Changing a minibinder against a HigA family antidote protein

The target is an addiction module antidote protein of the HigA family.

Target sequence: MKKKLHPVHPGEVLWEEFLKPMGISQNRLAVNIGVPPRRINEIVLGKRGITADTALRLAKFFGASAEFWLGLQSQYDLDVTAEELGERLEQEVRAYANAV

Starting binder sequence: SDEEELAKLKELVESVKDVEEFEKVAEKAQELLEKFEKKGNSGRANEVFFLFIIFYYRFSEKMDPEDKKKMKELFNKILFLFLFLQ

This is the structural model for those sequences.
């Protein structure tokens, strides 16, 4: 049985692995990293991606790297975009070695 | 090679049927994370971690509460190891 891999949004990681276990509210995080609470809420809900600005702020607050947060976002973007493209990537783009 | 080790991890991930096999995948992921970070190969370490985290989220949804708890403990170990190695 083949499973369809569901893309993992970095907001899910932020909520489930950082905020929830540490007992930190979304509002408290927003205050501590100097962003509007709506930004944190939208990230957690998967409606907003993590930008470099947010990644740097999260990294400073939690002690992880900005590259960790941006990596989660990059992987999510690739997974979603690959799913959306389907066969179009293969049909529309030729590898350099095969380009004429 | 590093590519062969990643491919083996992907095969292990796809074969997991229970929490004991998940534990073996976690042990392999930990081993590779430490190896690649020690070599300064952060790109490969990131690939290992992202493969493991996606697998964890998808596989754990199907498990009973007791197995989920054990899997969460193993996942937390790998997460904090990865963050420490950053």
């Amino acid at each position: 049985m083949k499973k369809k891999l569901h893309p993992v949004h970095p907001g899910e990681v932020l909520w489930e692995e950082f905020l929830k276990p540490m007992g930190i509210s979304q509002n408290r995080l927003a205050v501590n990293i100097g962003v509007p609470p709506r930004r944190i809420n939208e990230i957690v809900l998967g409606k907003r991606g993590i930008t470099a600005d947010t990644a740097l702020r999260l990294a400073k607050f939690f002690g992880a790297s900005a590259e960790f947060w941006l990596g989660l976002q990059s992987q999510y973007d690739l997974d979603v975009t690959a799913e959306e493209l389907g066969e179009r990537l293969e049909q529309e783009v030729r590898a350099y070695a095969n380009a004429v | 090679s590093d590519e062969e080790e990643l491919a083996k991890l992907k095969e292990l991930v796809e074969s997991v049927k229970d929490v004991e096999e998940f534990e073996k995948v976690a042990e392999k992921a930990q081993e590779l994370l430490e190896k690649f970070e020690k070599k300064g190969n952060s790109g490969r370490a990131n690939e290992v971690f992202f493969l493991f985290i996606i697998f964890y989220y998808r596989f754990s949804e199907k498990m009973d509460p007791e197995d989920k708890k054990k899997m969460k403990e193993l996942f937390n170990k790998i997460l904090f190891l990865f963050l420490f190695l950053q």

Every structure and outcome here comes from computer prediction, with nothing measured in a laboratory.

Problem: The starting binder is the first working design. What does Asn46→Asp, in its third helix, do?

Solution: The variant is predicted to bind more weakly and is set aside. Asn46 has no steady contact with the target, and with Asp the binder has no reliable modelled position. The new negative charge may be unwelcome, but the contacts do not explain the loss.

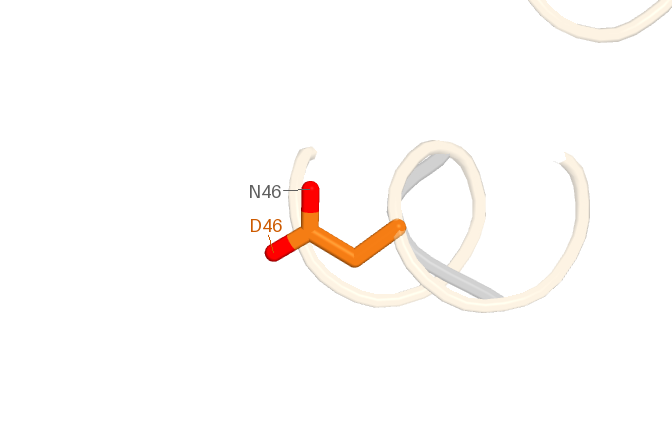
Asn46→Asp overlaid on the earlier pose, with the old side chain gray, the new one orange, and no target residue (blue in other close-ups) near enough to draw. Each close-up shows one of several predicted models, with close polar atoms joined by dashes; some don't hold up in repeat predictions, and the text doesn't count them.

Problem: How does Phe75→Met, in the binder's fourth helix, affect binding?

Solution: Predicted affinity stays about the same, so Phe75 remains. Its ring lies against the target's Glu17, which Met only grazes. Elsewhere, binder Lys72 gains a hydrogen bond to the target's Glu16 backbone and binder Leu79 meets target Phe18, while binder Arg58 loses its hydrogen bond to the target's His6 backbone. These shifts may cancel.

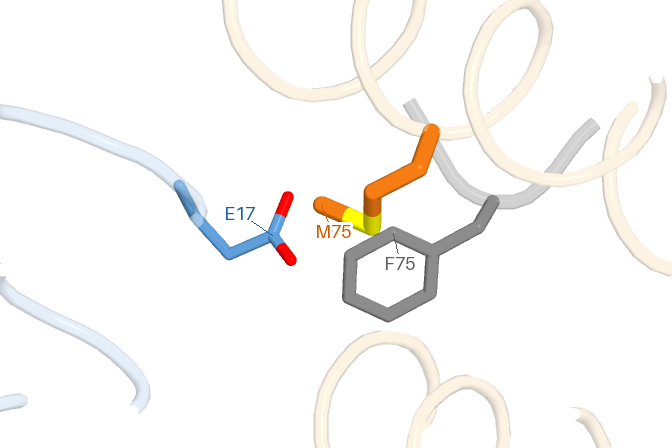
Phe75→Met beside target Glu17.

Problem: What follows from Leu79→Thr, one turn along the same helix?

Solution: This change is expected to reduce affinity and is dropped. Leu79 rests against the target's Glu17, whereas the Thr variant cannot be placed with confidence. Thr is shorter, more polar and less suited to a helix, any of which could matter.

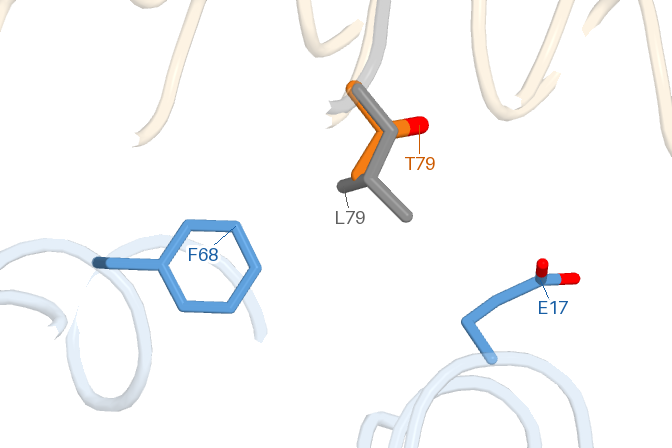
Leu79→Thr overlaid on the earlier pose, with target Glu17 and Phe68.

Problem: What is the effect of Tyr57→Ser in the third helix?

Solution: Weaker binding is predicted, and Tyr57 stays. It lies against the target's Val8, Glu12 and Glu17 and hydrogen bonds to Glu17, so its ring and hydroxyl suit a partly greasy, partly acidic patch. With Ser, the binding arrangement becomes uncertain. Ser keeps a hydroxyl but probably lacks the reach to use it.

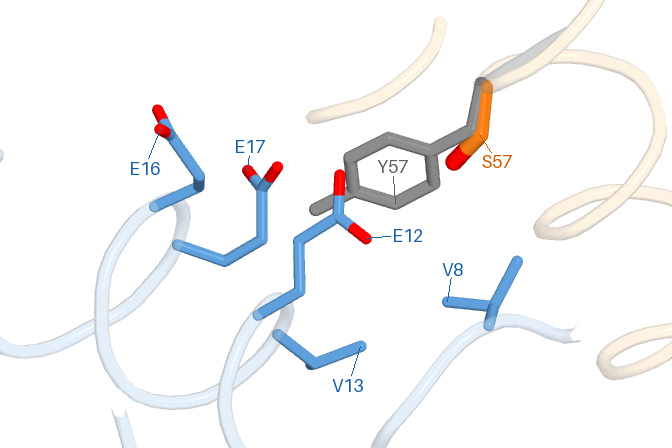
Tyr57→Ser overlaid on the earlier pose, with target Val8, Glu12, Val13, Glu16 and Glu17.

Problem: How does Ile54→Leu + Arg58→Trp + Lys72→Arg, spanning the third and fourth helices, compare?

Solution: Binding is predicted to be much the same, and the changes are not kept. Leu54 retains the contact with target Val8 and adds Pro7. Trp58 lies against the target's Lys3 and Leu5 but gives up Arg's hydrogen bond to the His6 backbone. Arg72 preserves the salt bridge with target Glu17, as a positive side chain can, and hydrogen bonds to the Glu16 backbone. The individual effects cannot be separated.

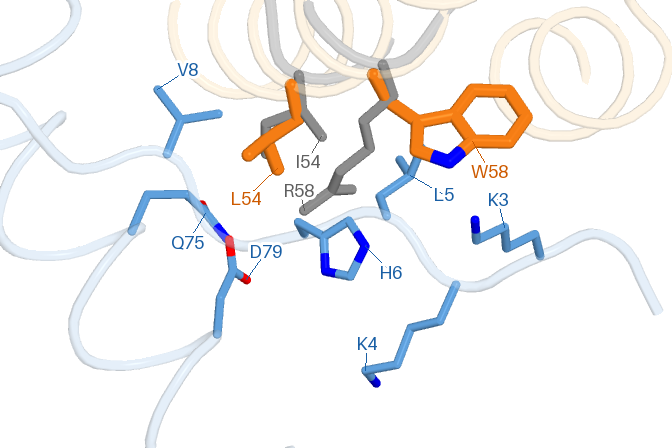
Arg58→Trp and Ile54→Leu, with target residues including Lys3, Leu5, His6 and Val8.

Problem: What happens with Tyr57→Ile + Phe75→Asn + Leu83→Tyr, across those same helices?

Solution: The combination is expected to reduce affinity and is discarded. Binder Tyr57 and Phe75 both meet the target's Glu17, while Leu83 sits against its Phe18 and Phe68. The variant has no dependable pose. Ile cannot replace Tyr's hydrogen bond, Asn offers less nonpolar surface, and Tyr may crowd the target's rings, but no single change can be blamed.

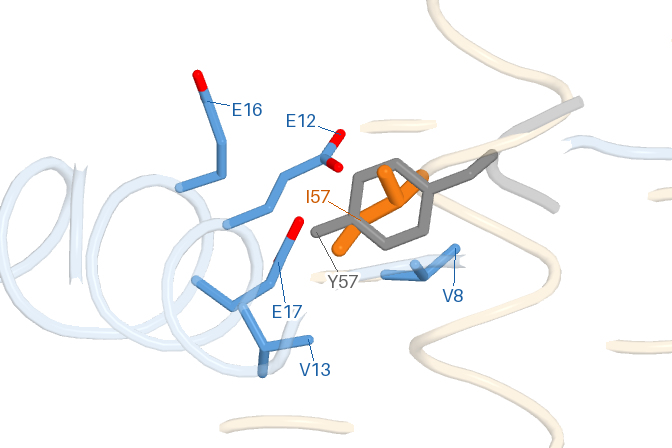
Tyr57→Ile with target Val8, Glu12, Val13, Glu16 and Glu17.

Problem: What does Val16→Ala, in a binder loop, do?

Solution: The variant is predicted to bind more tightly and becomes the working design. Neither Val nor Ala touches the target steadily, although binder Tyr57 now also reaches target Val13. The smaller side chain may let the binder's helices settle differently, but the contacts do not establish a cause.

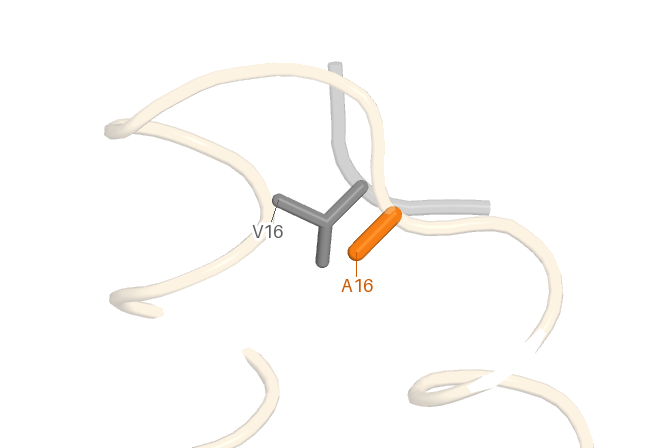
Val16→Ala, with no target residue near enough to draw.

Problem: With Ala16 in place, how does Phe49→Asp + Tyr56→Trp + Glu61→Lys, all in the third helix, fare?

Solution: Much weaker binding is predicted, so none is kept. Binder Phe49 lies against target Phe68, while Tyr56 and Glu61 only brush the target's Glu17 and His6, respectively. The variant cannot be positioned reliably. Putting a charge beside a nonpolar ring is a plausible cost, though the bulkier Trp and the charge reversal could also contribute.

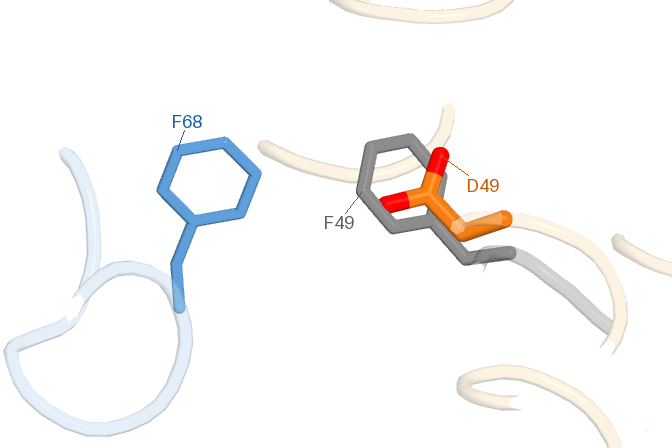
Phe49→Asp beside target Phe68.

Problem: What is the result of Arg58→His in the third helix?

Solution: Affinity is expected to fall, and Arg58 stays. In this working design Arg58 rests against the target's Leu5, and with His the pose becomes uncertain. A short ring may fit here less well than Arg's flexible chain, but that one contact does not settle the reason.

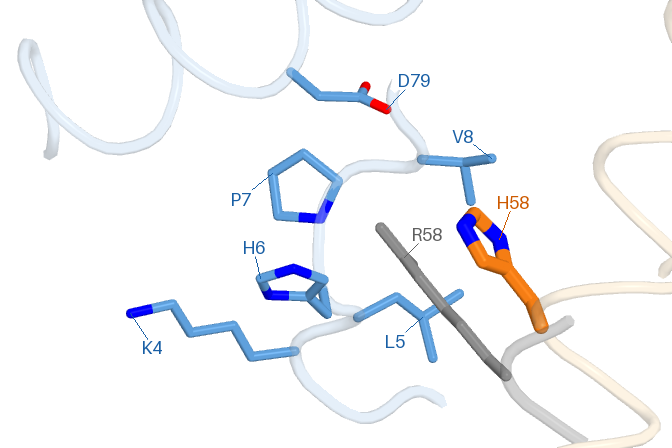
Arg58→His with target residues including Leu5, His6 and Asp79.

Problem: How does Arg58→Glu + Lys72→Gln + Phe75→His, in the third and fourth helices, affect binding?

Solution: This variant is predicted to bind far more weakly and is dropped. Binder Arg58 contacts target Leu5, while Lys72 forms a salt bridge with target Glu17 and Phe75 lies against it. No trustworthy pose remains after the changes. Neutral Gln cannot form that bridge, and the binder grows more negative opposite an acidic patch. Both are possible causes, though neither is isolated.

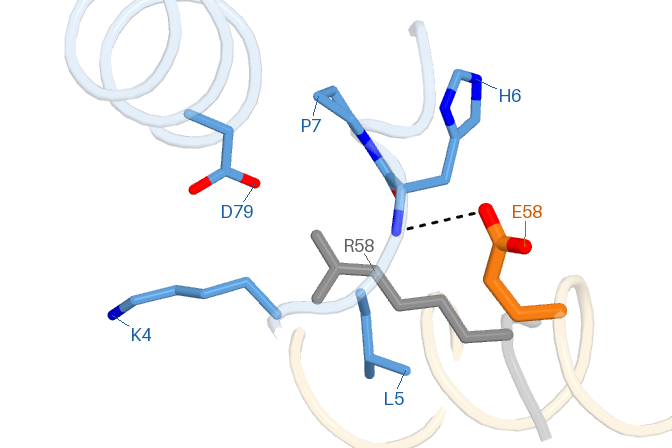
Arg58→Glu with target residues including Leu5, His6 and Asp79.

Problem: What does Asn46→Asp do now that the working design carries Ala16?

Solution: Again it is expected to reduce affinity, and Asn46 is retained. As before, Asn has no steady target contact and the Asp variant has no reliable placement. The repeat suggests a real preference in the predictions, still unexplained by contacts.

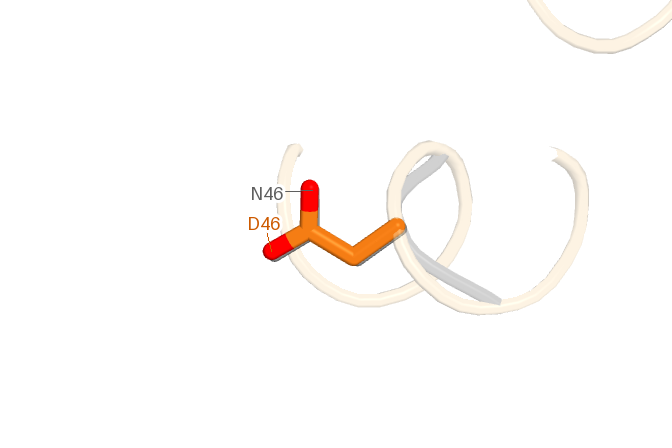
Asn46→Asp overlaid on the earlier pose, with no target residue near enough to draw.

Problem: What follows from Phe49→Met + Phe50→Ile + Gln86→Ser, in the third helix and at the binder's tail?

Solution: The variant is predicted to bind much more tightly and becomes the working design. Met49 only skims target Phe68, where Phe49 sat firmly. Ile50 keeps the contacts with target Gly71 and Leu72 and adds Phe68. Ser86 gives up Gln's hydrogen bond to target Ser65 and just grazes Gly63.

Binder Asn46 now hydrogen bonds to that Ser65. Binder Asn46 and Ile53 also meet target Phe68, while Leu79 and Leu83 leave it. Removing bulky rings may let the third helix seat better, but the credit belongs to the changes together.

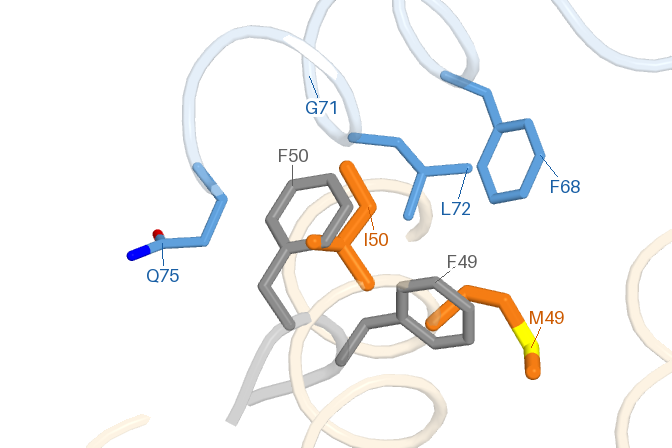
Phe50→Ile and Phe49→Met with target Phe68, Gly71, Leu72 and Gln75.

Problem: In this working design, what is the effect of Arg58→Asp?

Solution: Predicted affinity hardly moves, so Arg58 stays. Here Arg touches target Leu5, hydrogen bonds to the His6 backbone and forms a salt bridge with Asp79. Asp loses the bridge but still touches Leu5 and hydrogen bonds to His6. Binder Ile50 and Ile54 gain target Gln75 and Leu5, respectively, while Ile53 loses Leu72. Positive charge at position 58 therefore seems dispensable in this design.

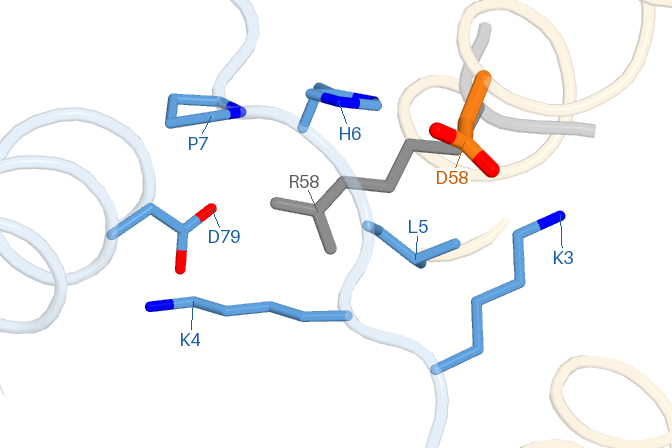
Arg58→Asp with target residues including Leu5, His6 and Asp79.

Problem: How does Ile53→Glu + Asn76→Lys + Phe82→Trp, in the third and fourth helices, compare?

Solution: A large drop in affinity is expected, and the variant is discarded. Binder Ile53 lies against target Phe68 and Leu72, Phe82 also meets Phe68, and Asn76 scarcely reaches Glu17. The variant's position is uncertain. Burying Glu among nonpolar residues is probably costly, though Trp or Lys may share the responsibility.

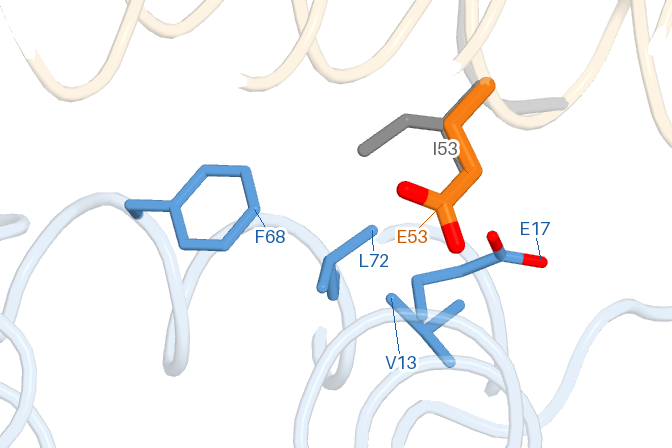
Ile53→Glu overlaid on the earlier pose, with target Val13, Glu17, Phe68 and Leu72.

Problem: What does Leu79→Met, in the fourth helix, do?

Solution: Binding is predicted to be essentially unchanged, and Leu79 remains. Leu now only brushes target Glu17, whereas Met lies against both Glu17 and Phe18, so added contact need not bring a gain. Taken with the earlier Thr variant, this suggests that a fairly long nonpolar side chain suits the position.

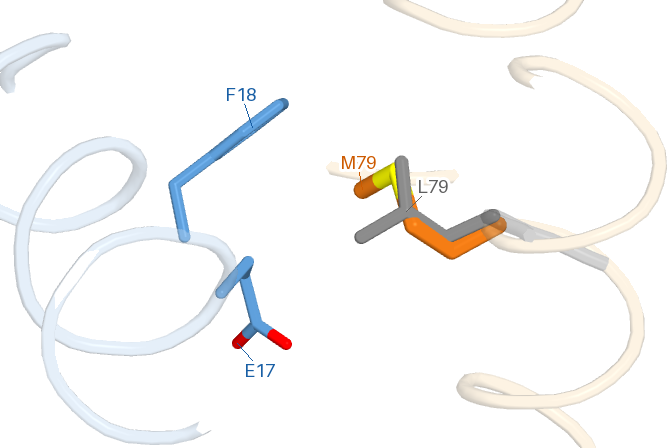
Leu79→Met with target Glu17 and Phe18.

Problem: What is the result of Phe82→Ile, near the end of the fourth helix?

Solution: The variant is predicted to bind more weakly and is not kept. Phe82 rests on target Phe68, but Ile makes no steady target contact. Binder Asn46 and Ile50 also lose Phe68, and Asn46 trades its hydrogen bond with target Ser65 for one with the Glu67 backbone. The ring's reach seems to hold this cluster together.

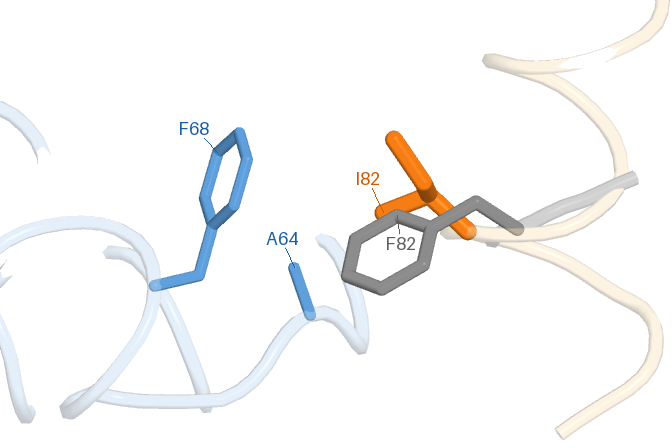
Phe82→Ile with target Ala64 and Phe68.

Problem: What happens with Ile53→Arg + Tyr57→Ser + Phe75→Met, in the third and fourth helices?

Solution: These changes are expected to reduce affinity sharply and are dropped. Arg53 leaves the target's Phe68 and Leu72 for Val13 and Glu17, forming salt bridges with Glu12 and Glu17. Ser57 keeps only target Val8, Met75 just grazes Glu17, and binder Lys72 loses its bridge to Glu17. The new charge pairs apparently cannot repay these losses. Ser57 alone was unfavorable earlier, while Met75 alone was neutral.

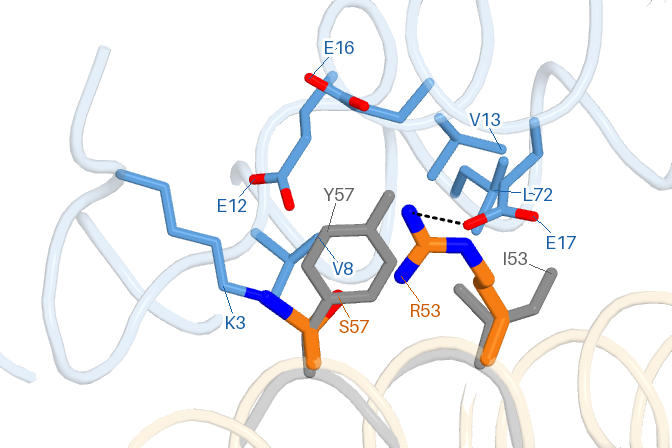
Tyr57→Ser and Ile53→Arg with target residues including Val8, Glu12, Val13, Glu17 and Leu72.

Problem: How does Ile50→Leu, in the third helix, affect binding?

Solution: Weaker binding is predicted, so Ile50 stays. Both side chains touch the target's Phe68, Gly71 and Leu72, so the contacts do not explain the difference. Ile branches closer to the backbone, and that shape may fit this surface better.

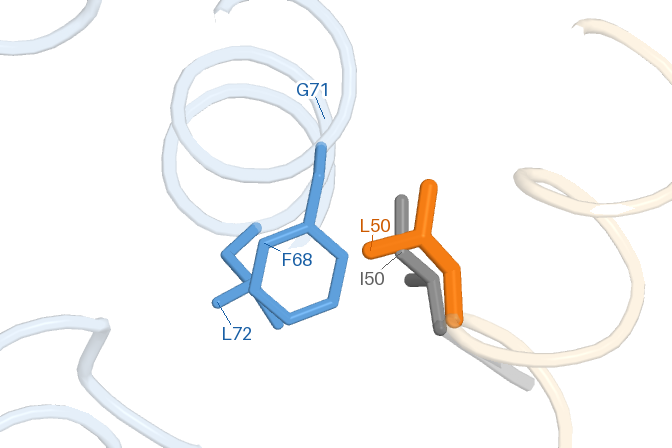
Ile50→Leu with target Phe68, Gly71 and Leu72.

Problem: What is the effect of Tyr57→His in the third helix?

Solution: Predicted affinity is about level, and Tyr57 is retained. His keeps the contacts with target Val8, Glu12 and Glu17 and the hydrogen bond to Glu17, exchanges Val13 for Glu16, and adds a hydrogen bond to Glu12. Binder Ile53 shifts from target Leu72 to Val13, and binder Glu61 hydrogen bonds to target His6. Unlike Ser or Ile, His shares Tyr's pairing of a ring with a hydrogen bond donor, which may be why it is tolerated.

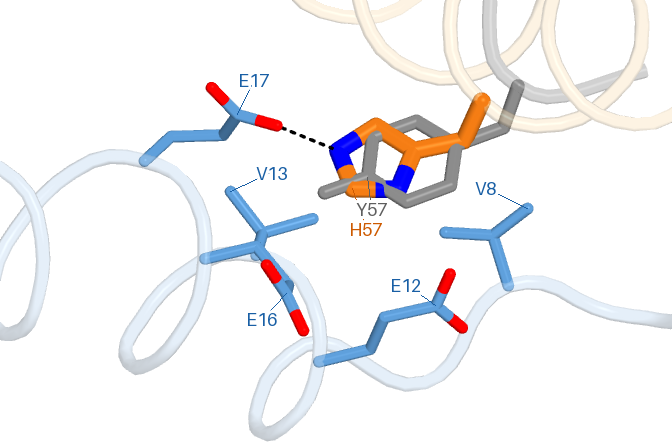
Tyr57→His with target Val8, Glu12, Val13, Glu16 and Glu17.

The best design overall carries Val16→Ala + Phe49→Met + Phe50→Ile + Gln86→Ser. It is predicted to bind much more tightly than the starting binder, with a confidently modelled interface.

Final binder sequence: SDEEELAKLKELVESAKDVEEFEKVAEKAQELLEKFEKKGNSGRANEVMILFIIFYYRFSEKMDPEDKKKMKELFNKILFLFLFLS

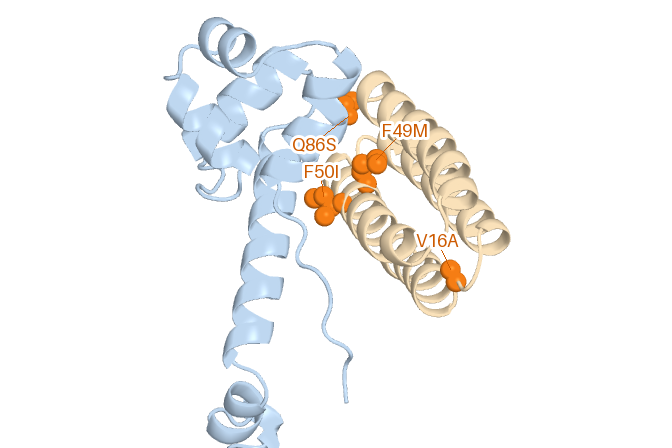
The final complex, with the target pale blue, the binder pale orange and the side chains that differ from the start as orange spheres.

Against the target's nonpolar patch at Phe68, Gly71 and Leu72, the predictions favor closely fitting hydrophobic side chains on the binder: Ile rather than Leu at 50, Ile at 53 and Phe at 82, with Met49 at the edge. Beside them, binder Asn46 hydrogen bonds to target Ser65, and Leu83 covers target Phe18 and Ala64.

Around the target's Val8, Glu12 and Glu17, they favor a hydrogen-bonding ring, Tyr or His, at binder position 57, with Ile54 also meeting Val8. A positive side chain at 72 pairs with target Glu17, and nonpolar residues at 75 and 79 lie alongside, where Met is tolerated. Position 58 accepts Arg or Asp in the final design, although His was unfavorable earlier. Away from the interface, Ala is preferred to Val at binder position 16.

The predictions argue against Asp46, Ser57, Thr79 and Ile82 on the binder and, on the less certain evidence of combined changes, against charges at 49 or 53 and losing the positive charge at 72. They favor a good fit on both patches over simply adding contacts or salt bridges.